The target was N-alpha-acetyltransferase 20 from Dictyostelium discoideum: MTTIRRFVCDDLFKFNNINLDYLTETYYLPFYLQYLSKWPSLLSMAEDVNGKPMGYMIGKAEGEGINWHGHVTAVSVAPEFRRIGLADRLMHILEEGSEKIYDGYFVDLFVRKSNTLAINMYTKFGYSVYRTVIGYYSGDEDALDMRKALPRDVEKKSIIPLKHPVYPTDADL

The starting design was a 79-residue minibinder: SNVDELFPGNSPEAKIMRALFKILEKLLSIVIKLKKIKDEVKEKGENKELEEILERIIQILNRIMDEIVRIIHEIEKNQ

In silico complex, binder last:
């Protein structure tokens, strides 16, 4: 049985794999305190019946005007719990919060252009490529900016792809 | 992280949120250190009582941090 609940401060210390190693990622822990303080409804922890971490969602709401949107900062499912639809459930919670709590127009995320598995997964969740961001990953690799429109975006203008790639500075990233 | 970028402006609410966030950062630093010490005590296995005391202190600090997080959010939401 899987329980999905809101993230709490102690959850910052429950990830000792490649995603959140407290010895390696201490520099980033204050960053995630910001998320908890500003967007607590967009952070979720998935646990089994014994409280063992299965996966998590970390997101935020950002932008101005018609660019007001939810953003997936990190989603991760532990390897032994993959293929049970957990990522889809975590994404749905963030999408629902982005729509109903934050009244956003869309949800976006960045994914490495080479990460075909993740791109295919997000496509199945209803995301589409909006733009390419050149060198987003430390100048080494481009990102795909993938979006899913929310009901507030009645005409689906937010997901109409840009014709040209952008640089992070042009995308205000 | 720059607290001025998170909670900008000179309103009393912004100043309070920035101060509370700085307290959060200090508490986080303390919890990190205590968890490291607890892990070392647990690994040696020589003092179960100390391990349990450290766990209790960490739990108390985490509850305080969660309450501070809720207060910051309530202040921001009411602006």
């Amino acid at each position: 049985m899987t329980t999905i609940r809101r993230f709490v401060c102690d959850d910052l210390f429950k990830f000792n794999n490649i995603n959140l190693d407290y010895l390696t990622e201490t520099y980033y822990l204050p960053f995630y305190l910001q998320y908890l303080s500003k967007w607590p409804s967009l952070l979720s922890m998935a646990e089994d019946v014994n409280g063992k971490p299965m996966g998590y969602m970390i997101g935020k709401a950002e932008g101005e005007g018609i660019n007001w949107h939810g953003h997936v900062t990190a989603v991760s499912v532990a390897p032994e719990f993959r293929r049970i639809g957990l990522a889809d459930r975590l994404m749905h919670i963030l999408e629902e919060g982005s729509e109903k709590i934050y009244d956003g127009y869309f949800v976006d995320l960045f994914v490495r252009k080479s990460n075909t598995l993740a791109i295919n997964m997000y496509t199945k969740f209803g995301y589409s490529v909006y733009r390419t961001v050149i060198g987003y990953y430390s100048g080494d690799e481009d990102a795909l900016d993938m979006r899913k429109a929310l009901p507030r975006d009645v005409e689906k203008k937010s997901i109409i792809p840009l014709k040209h790639p952008v640089y992070p500075t042009d995308a205000d990233l | 992280s720059n607290v001025d970028e998170l909670f900008p402006g000179n309103s009393p609410e912004a100043k309070i949120m920035r101060a509370l966030f700085k307290i959060l950062e200090k508490l986080l630093s303390i919890v990190i250190k205590l968890k490291k010490i607890k892990d070392e005590v647990k690994e040696k296995g020589e003092n179960k009582e100390l391990e349990e005391i450290l766990e209790r202190i960490i739990q108390i600090l985490n509850r305080i941090m969660d309450e501070i997080v809720r207060i910051i959010h309530e202040i921001e939401k009411n602006q």

The site was mostly helical. Binder helix 2 lay across a hydrophobic patch formed by target Phe13, Leu29, Pro30 and Leu33. Helix 3 ran from target Val8, Cys9 and Asp10 toward Leu36, Lys38 and Pro40, while the binder's N-terminal region met target Gln34 and Lys38. All structures and binding effects here were computed, so they are plausible guesses rather than measurements. Each variant was built on and compared with the best design so far, called the reference.

The first variant changed leucine 28 to arginine and isoleucine 72 to methionine, and predicted binding was far weaker. In helix 2, Leu28 had covered the target's hydrophobic patch, whereas Ile72 in helix 3 only grazed target Ser37. No reliable bound arrangement emerged. Burying a charge in the patch was the likely cause, though the edits were not separated.

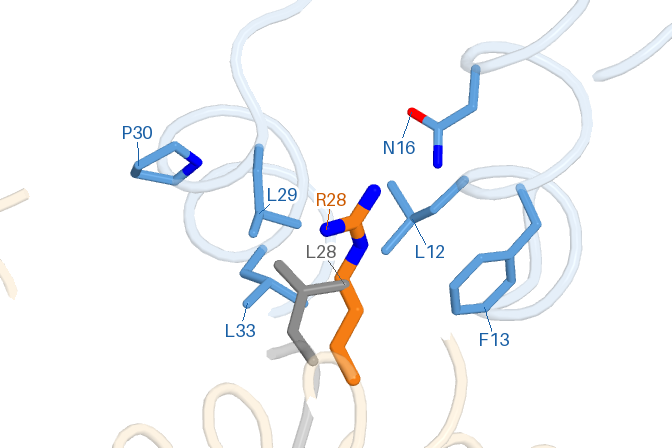
Leucine 28 to arginine, with the old side chain gray, the new one orange and target residues, including Phe13, Leu29 and Leu33, blue. Here and below, any dashes link polar atoms that lie close in one sampled model; the discussion ignores those that don't recur across predictions.

With leucine 6 to glutamine and phenylalanine 21 to valine, the modelled interaction got weaker. Leu6 in helix 1 had rested on target Gln34 and made a backbone hydrogen bond to Lys38; Phe21 in helix 2 had covered target Leu33 and Gln34. The variant's placement was uncertain, but either edit could have removed useful nonpolar surface.

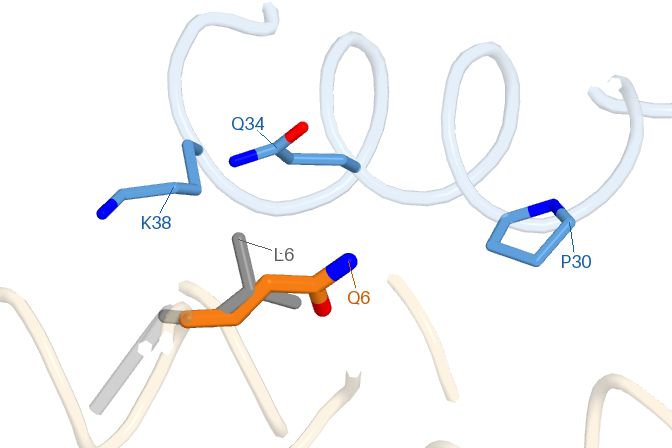
Leucine 6 to glutamine beside target Pro30, Gln34 and Lys38.

A variant combining leucine 24 to phenylalanine, lysine 35 to phenylalanine and methionine 65 to arginine was expected to be a much weaker binder. Binder Lys35 had formed a salt bridge with target Asp10, binder Met65 had touched target Cys9, and binder Leu24 had been marginal. The complex could not be modelled confidently. Losing the charge pair, adding charge near Cys9 and crowding were all possible causes.

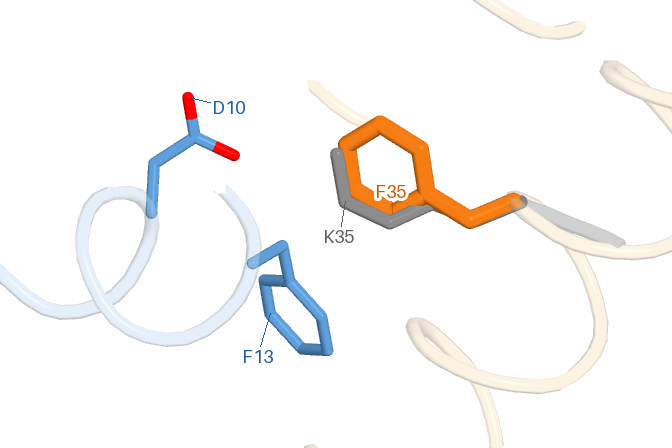
Lysine 35 to phenylalanine near target Asp10 and Phe13, with the variant overlaid on the reference's pose.

Changing leucine 24 to phenylalanine along with valine 69 to arginine made predicted binding far weaker. Val69 in helix 3 had sat against target Leu36, probably a poor spot for a long, charged side chain. The new contacts could not be established, and the ring at binder position 24 also remained a suspect.

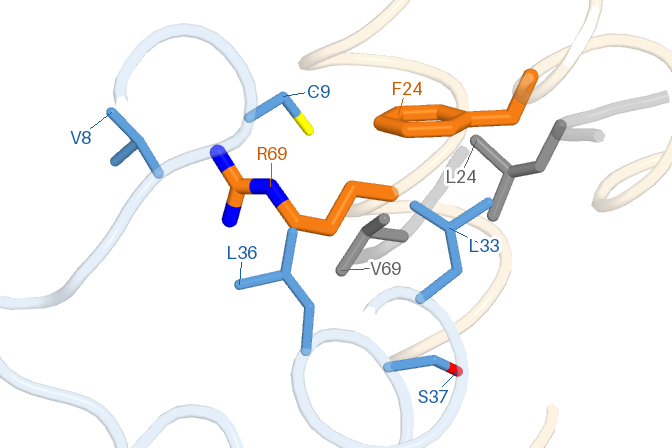
Valine 69 to arginine and leucine 24 to phenylalanine near target Cys9, Leu33, Leu36 and Ser37.

Phenylalanine 7 to tyrosine, paired with lysine 77 to leucine, gave stronger predicted binding, and the variant became the reference. In the loop after helix 1, Tyr7 kept the contact with target Lys38 and added hydrogen bonds to the backbone and side chain of target Ser37. Binder position 77 had no consistent contact before or after, so the hydroxyl offered a plausible but unproven explanation.

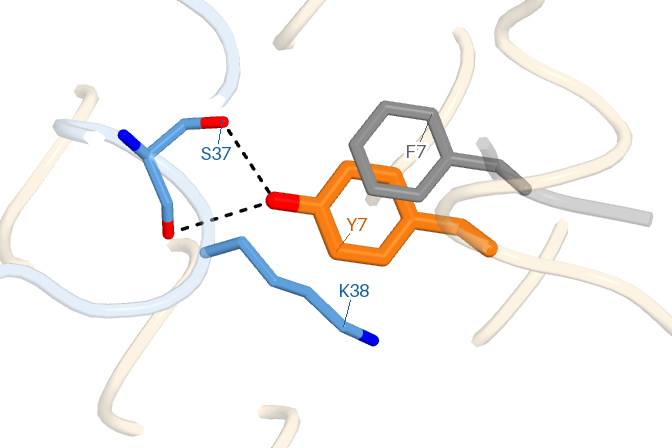
Phenylalanine 7 to tyrosine beside target Ser37 and Lys38.

After serine 1 to threonine, isoleucine 32 to lysine and histidine 73 to asparagine, the modelled interaction got much weaker. Binder residue 1 stayed peripheral. In helix 2, Lys32 kept target Phe13 but lost Leu29, suggesting that a charged chain replaced isoleucine poorly. Binder Asn73 gained a hydrogen bond to the target's Ser37 backbone, but binder Leu6 and Tyr7 lost their hydrogen bonds.

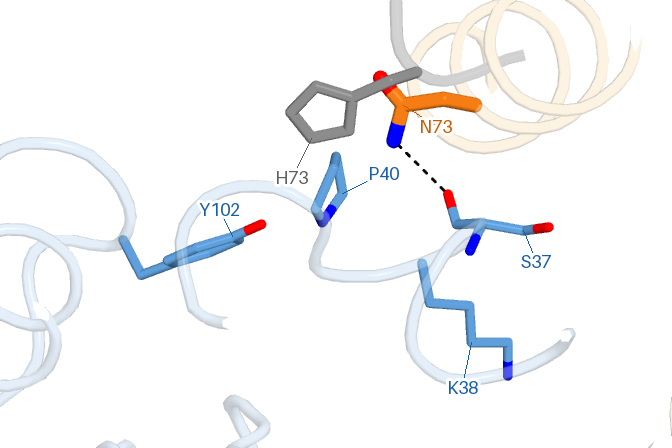
Histidine 73 to asparagine among target Ser37, Lys38, Pro40 and Tyr102.

On its own, glutamate 76 to glutamine left predicted binding about the same and was not kept. This helix 3 residue exchanged its salt bridge with target Lys38 for a hydrogen bond to that residue's backbone, apparently an even trade.

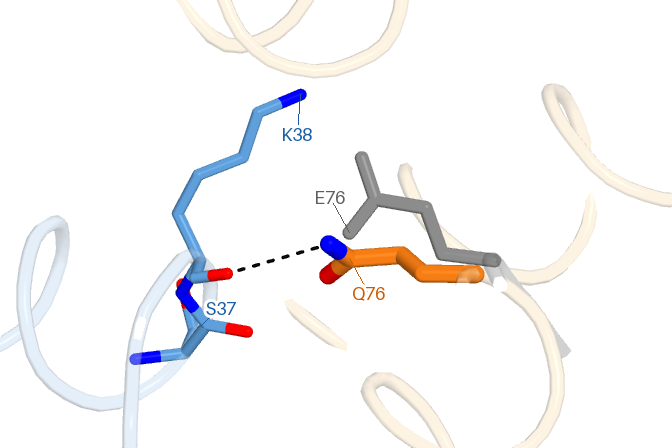
Glutamate 76 to glutamine beside target Ser37 and Lys38.

The variant with asparagine 62 to leucine was expected to be a far stronger binder and became the reference. Asn62 in helix 3 had hydrogen-bonded to target Asp10. Leucine gave that up and fitted against both Cys9 and Asp10, while binder Leu6 gained packing against target Lys38. Nonpolar coverage here seemed worth more than a hydrogen bond that water could also supply.

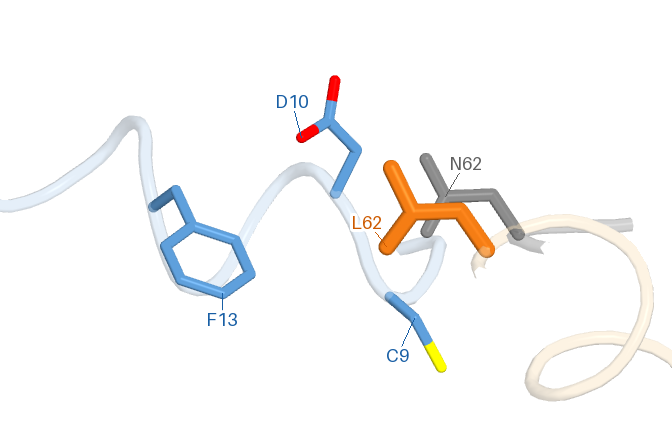
Asparagine 62 to leucine near target Cys9, Asp10 and Phe13.

Changing leucine 62 to tyrosine made the modelled interaction far weaker. The ring reached target Phe13 and its hydroxyl bonded to Asp10, but binder Lys35 lost its salt bridge with that aspartate. The larger side chain seemed to displace something more valuable than it added.

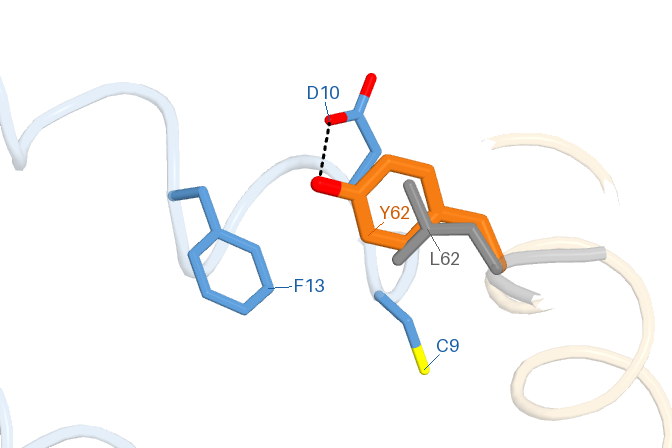
Leucine 62 to tyrosine near target Cys9, Asp10 and Phe13.

With leucine 62 to phenylalanine, predicted binding was weaker, so leucine stayed. This ring also reached target Phe13, and binder Lys35 again lost its salt bridge. That pointed to aromatic bulk as a problem even without the hydroxyl.

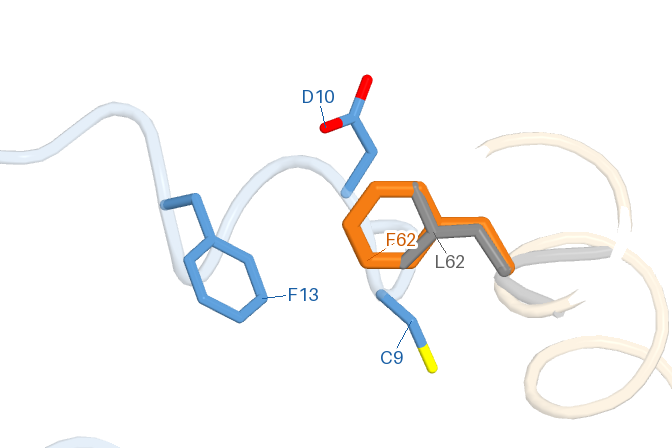
Leucine 62 to phenylalanine near target Cys9, Asp10 and Phe13.

Together, phenylalanine 21 to histidine, glutamate 25 to leucine and isoleucine 72 to valine left the modelled interaction essentially unchanged, and the reference stood. In helix 2, His21 kept target Leu33 and Gln34 and hydrogen-bonded to Ser37, while Leu25 reached target Pro30. Binder residue 72 still only brushed Ser37. The added contacts brought no evident net benefit.

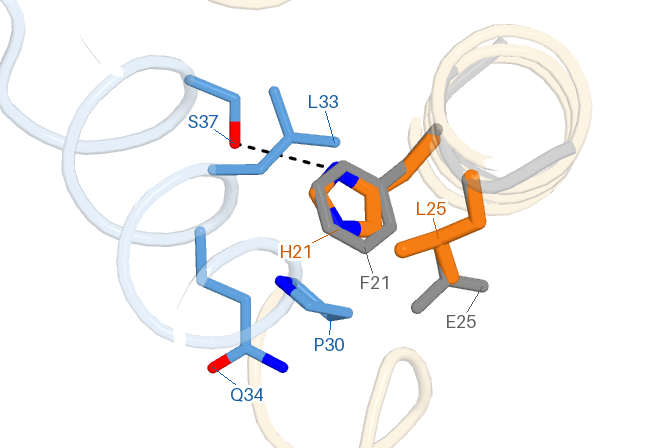
Phenylalanine 21 to histidine and glutamate 25 to leucine facing target Pro30, Leu33, Gln34 and Ser37.

A variant with phenylalanine 21 to tryptophan and glutamate 25 to lysine was expected to bind about as well as the reference and was set aside. Binder Trp21 still covered target Leu33 and Gln34, and binder Lys25 found no lasting partner. Binder Leu24, Met65 and Val69 gained packing, perhaps offsetting the contacts that Leu6 lost.

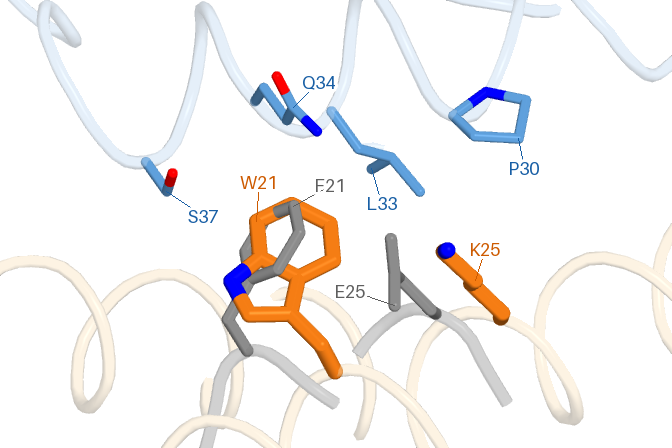
Phenylalanine 21 to tryptophan and glutamate 25 to lysine facing target Pro30, Leu33, Gln34 and Ser37.

Valine 69 to leucine made little difference to predicted binding, and valine was retained. Leucine kept target Leu36 and extended to Ser37, while binder Glu76 lost its packing against target Lys38. A slightly larger aliphatic group appeared to fit without helping.

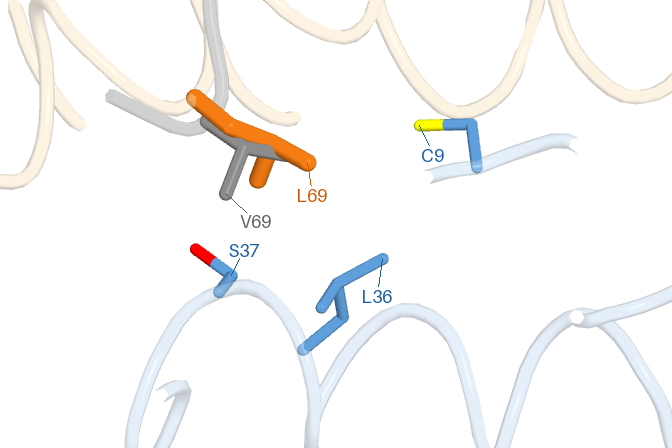
Valine 69 to leucine beside target Cys9, Leu36 and Ser37.

With valine 3 to alanine, histidine 73 to phenylalanine and glutamate 76 to glutamine, the modelled interaction got stronger, and all three edits entered the reference. Binder position 3 made no stable contact in either form. In helix 3, Phe73 lay on target Pro40 as histidine had, and Gln76 traded the salt bridge for hydrogen bonds to the backbone of target Ser37 and Lys38. Binder Asn2 and Leu24 gained packing, while Leu28 lost target Pro30. Since the glutamine alone had been neutral earlier, a more hydrophobic ring on proline may have helped, but that edit was never isolated.

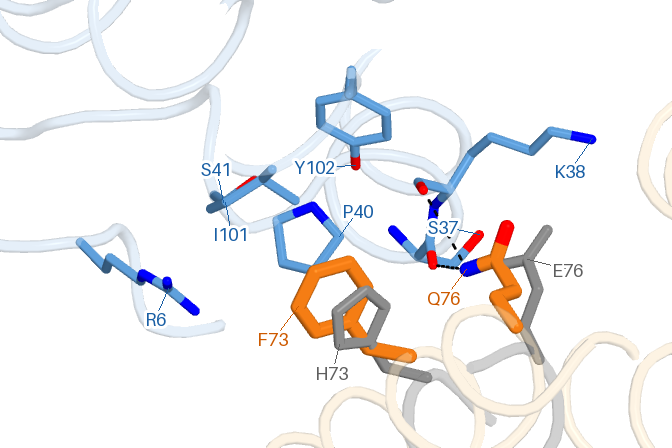
Histidine 73 to phenylalanine and glutamate 76 to glutamine near target Ser37, Lys38, Pro40 and Tyr102.

Glutamate 25 to phenylalanine plus aspartate 66 to valine gave far weaker predicted binding. Asp66 in helix 3 had touched target Val8 and Cys9 and hydrogen-bonded to the Cys9 backbone, which a valine side chain cannot do. No dependable complex was obtained. The peripheral binder position 25 had tolerated other edits, making the lost aspartate the likelier cause.

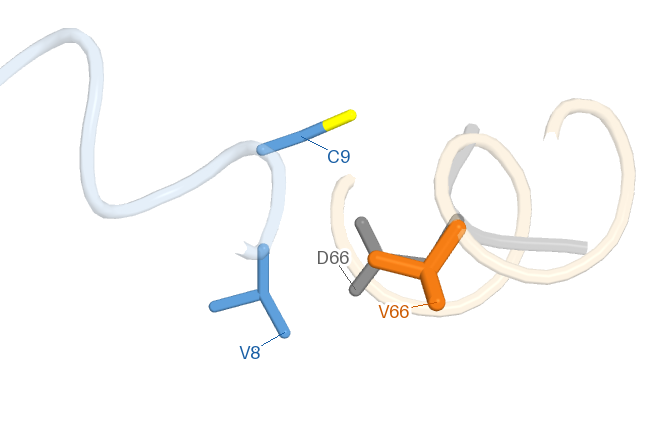
Aspartate 66 to valine near target Val8 and Cys9, with the variant overlaid on the reference's pose.

Tyrosine 7 to phenylalanine with glutamate 25 to glutamine left predicted binding roughly level, and neither edit was kept. Binder Phe7 leaned on target Ser37 and Lys38 without the hydroxyl's hydrogen bonds, binder Gln76 lost its bond to Ser37, and binder Gln25 stayed marginal. The hydroxyl thus looked dispensable in this background, which the contacts did not explain.

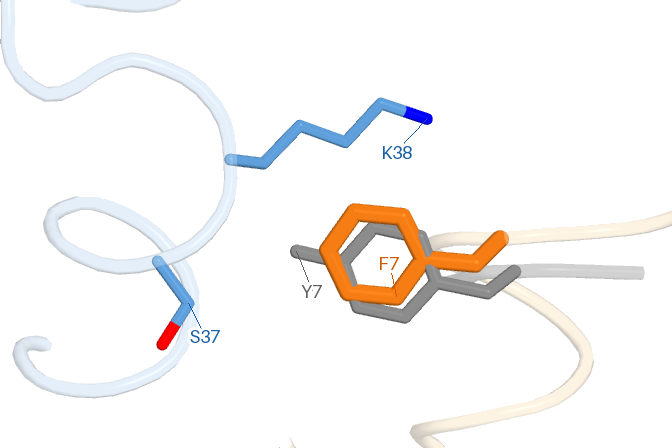
Tyrosine 7 to phenylalanine beside target Ser37 and Lys38.

The variant carrying valine 31 to threonine, isoleucine 32 to valine and valine 69 to serine was expected to be a much weaker binder. Binder Thr31 and Val32 still touched target Phe13, but contact with target Leu29 was gone. Binder Ser69 replaced packing against target Leu36 and Pro40 with a hydrogen bond to the Leu36 backbone, and binder Tyr7 and Gln76 lost bonds to the target backbone. The edits probably thinned the hydrophobic face too far.

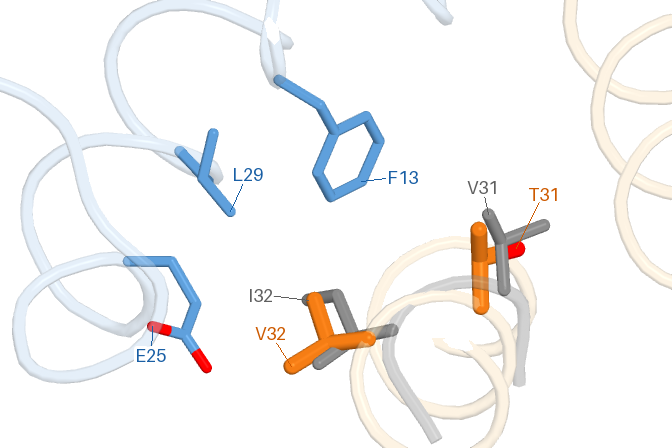
Isoleucine 32 to valine and valine 31 to threonine near target Phe13, Glu25 and Leu29.

The best design overall carried Ala3, Tyr7, Leu62, Phe73, Gln76 and Leu77, and its predicted binding was far stronger than that of the start, with a confidently modelled interface. Its sequence was: SNADELYPGNSPEAKIMRALFKILEKLLSIVIKLKKIKDEVKEKGENKELEEILERIIQILLRIMDEIVRIIFEIQLNQ

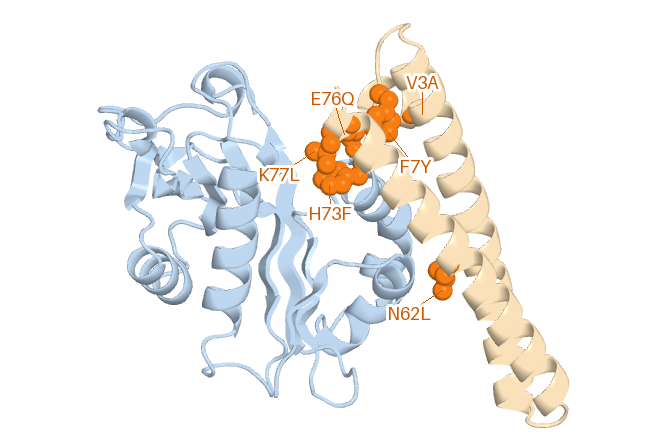
The final complex, with the target pale blue, the binder pale orange and side chains that differ from the start as orange spheres.

The predictions favored a hydrophobic binder face, with Leu28, Val31 and Ile32 over the patch around target Phe13 and Leu29, and valine or leucine at position 69 against target Leu36. The clearest gain came from leucine at binder position 62, beside target Cys9 and Asp10. Rings suited binder positions 7, 21 and 73, against target Lys38, Leu33 and Pro40 respectively, with some freedom in the choice of ring. Polar contacts that appeared worth keeping were binder Lys35 to target Asp10 and binder Asp66 to the target's Cys9 backbone, while position 76 accepted glutamate or glutamine. The predictions disfavored aromatic bulk at binder position 62 and, on the evidence of combined edits only, positive charge at 28, 32, 65 or 69 and smaller or more polar side chains across 31, 32 and 69.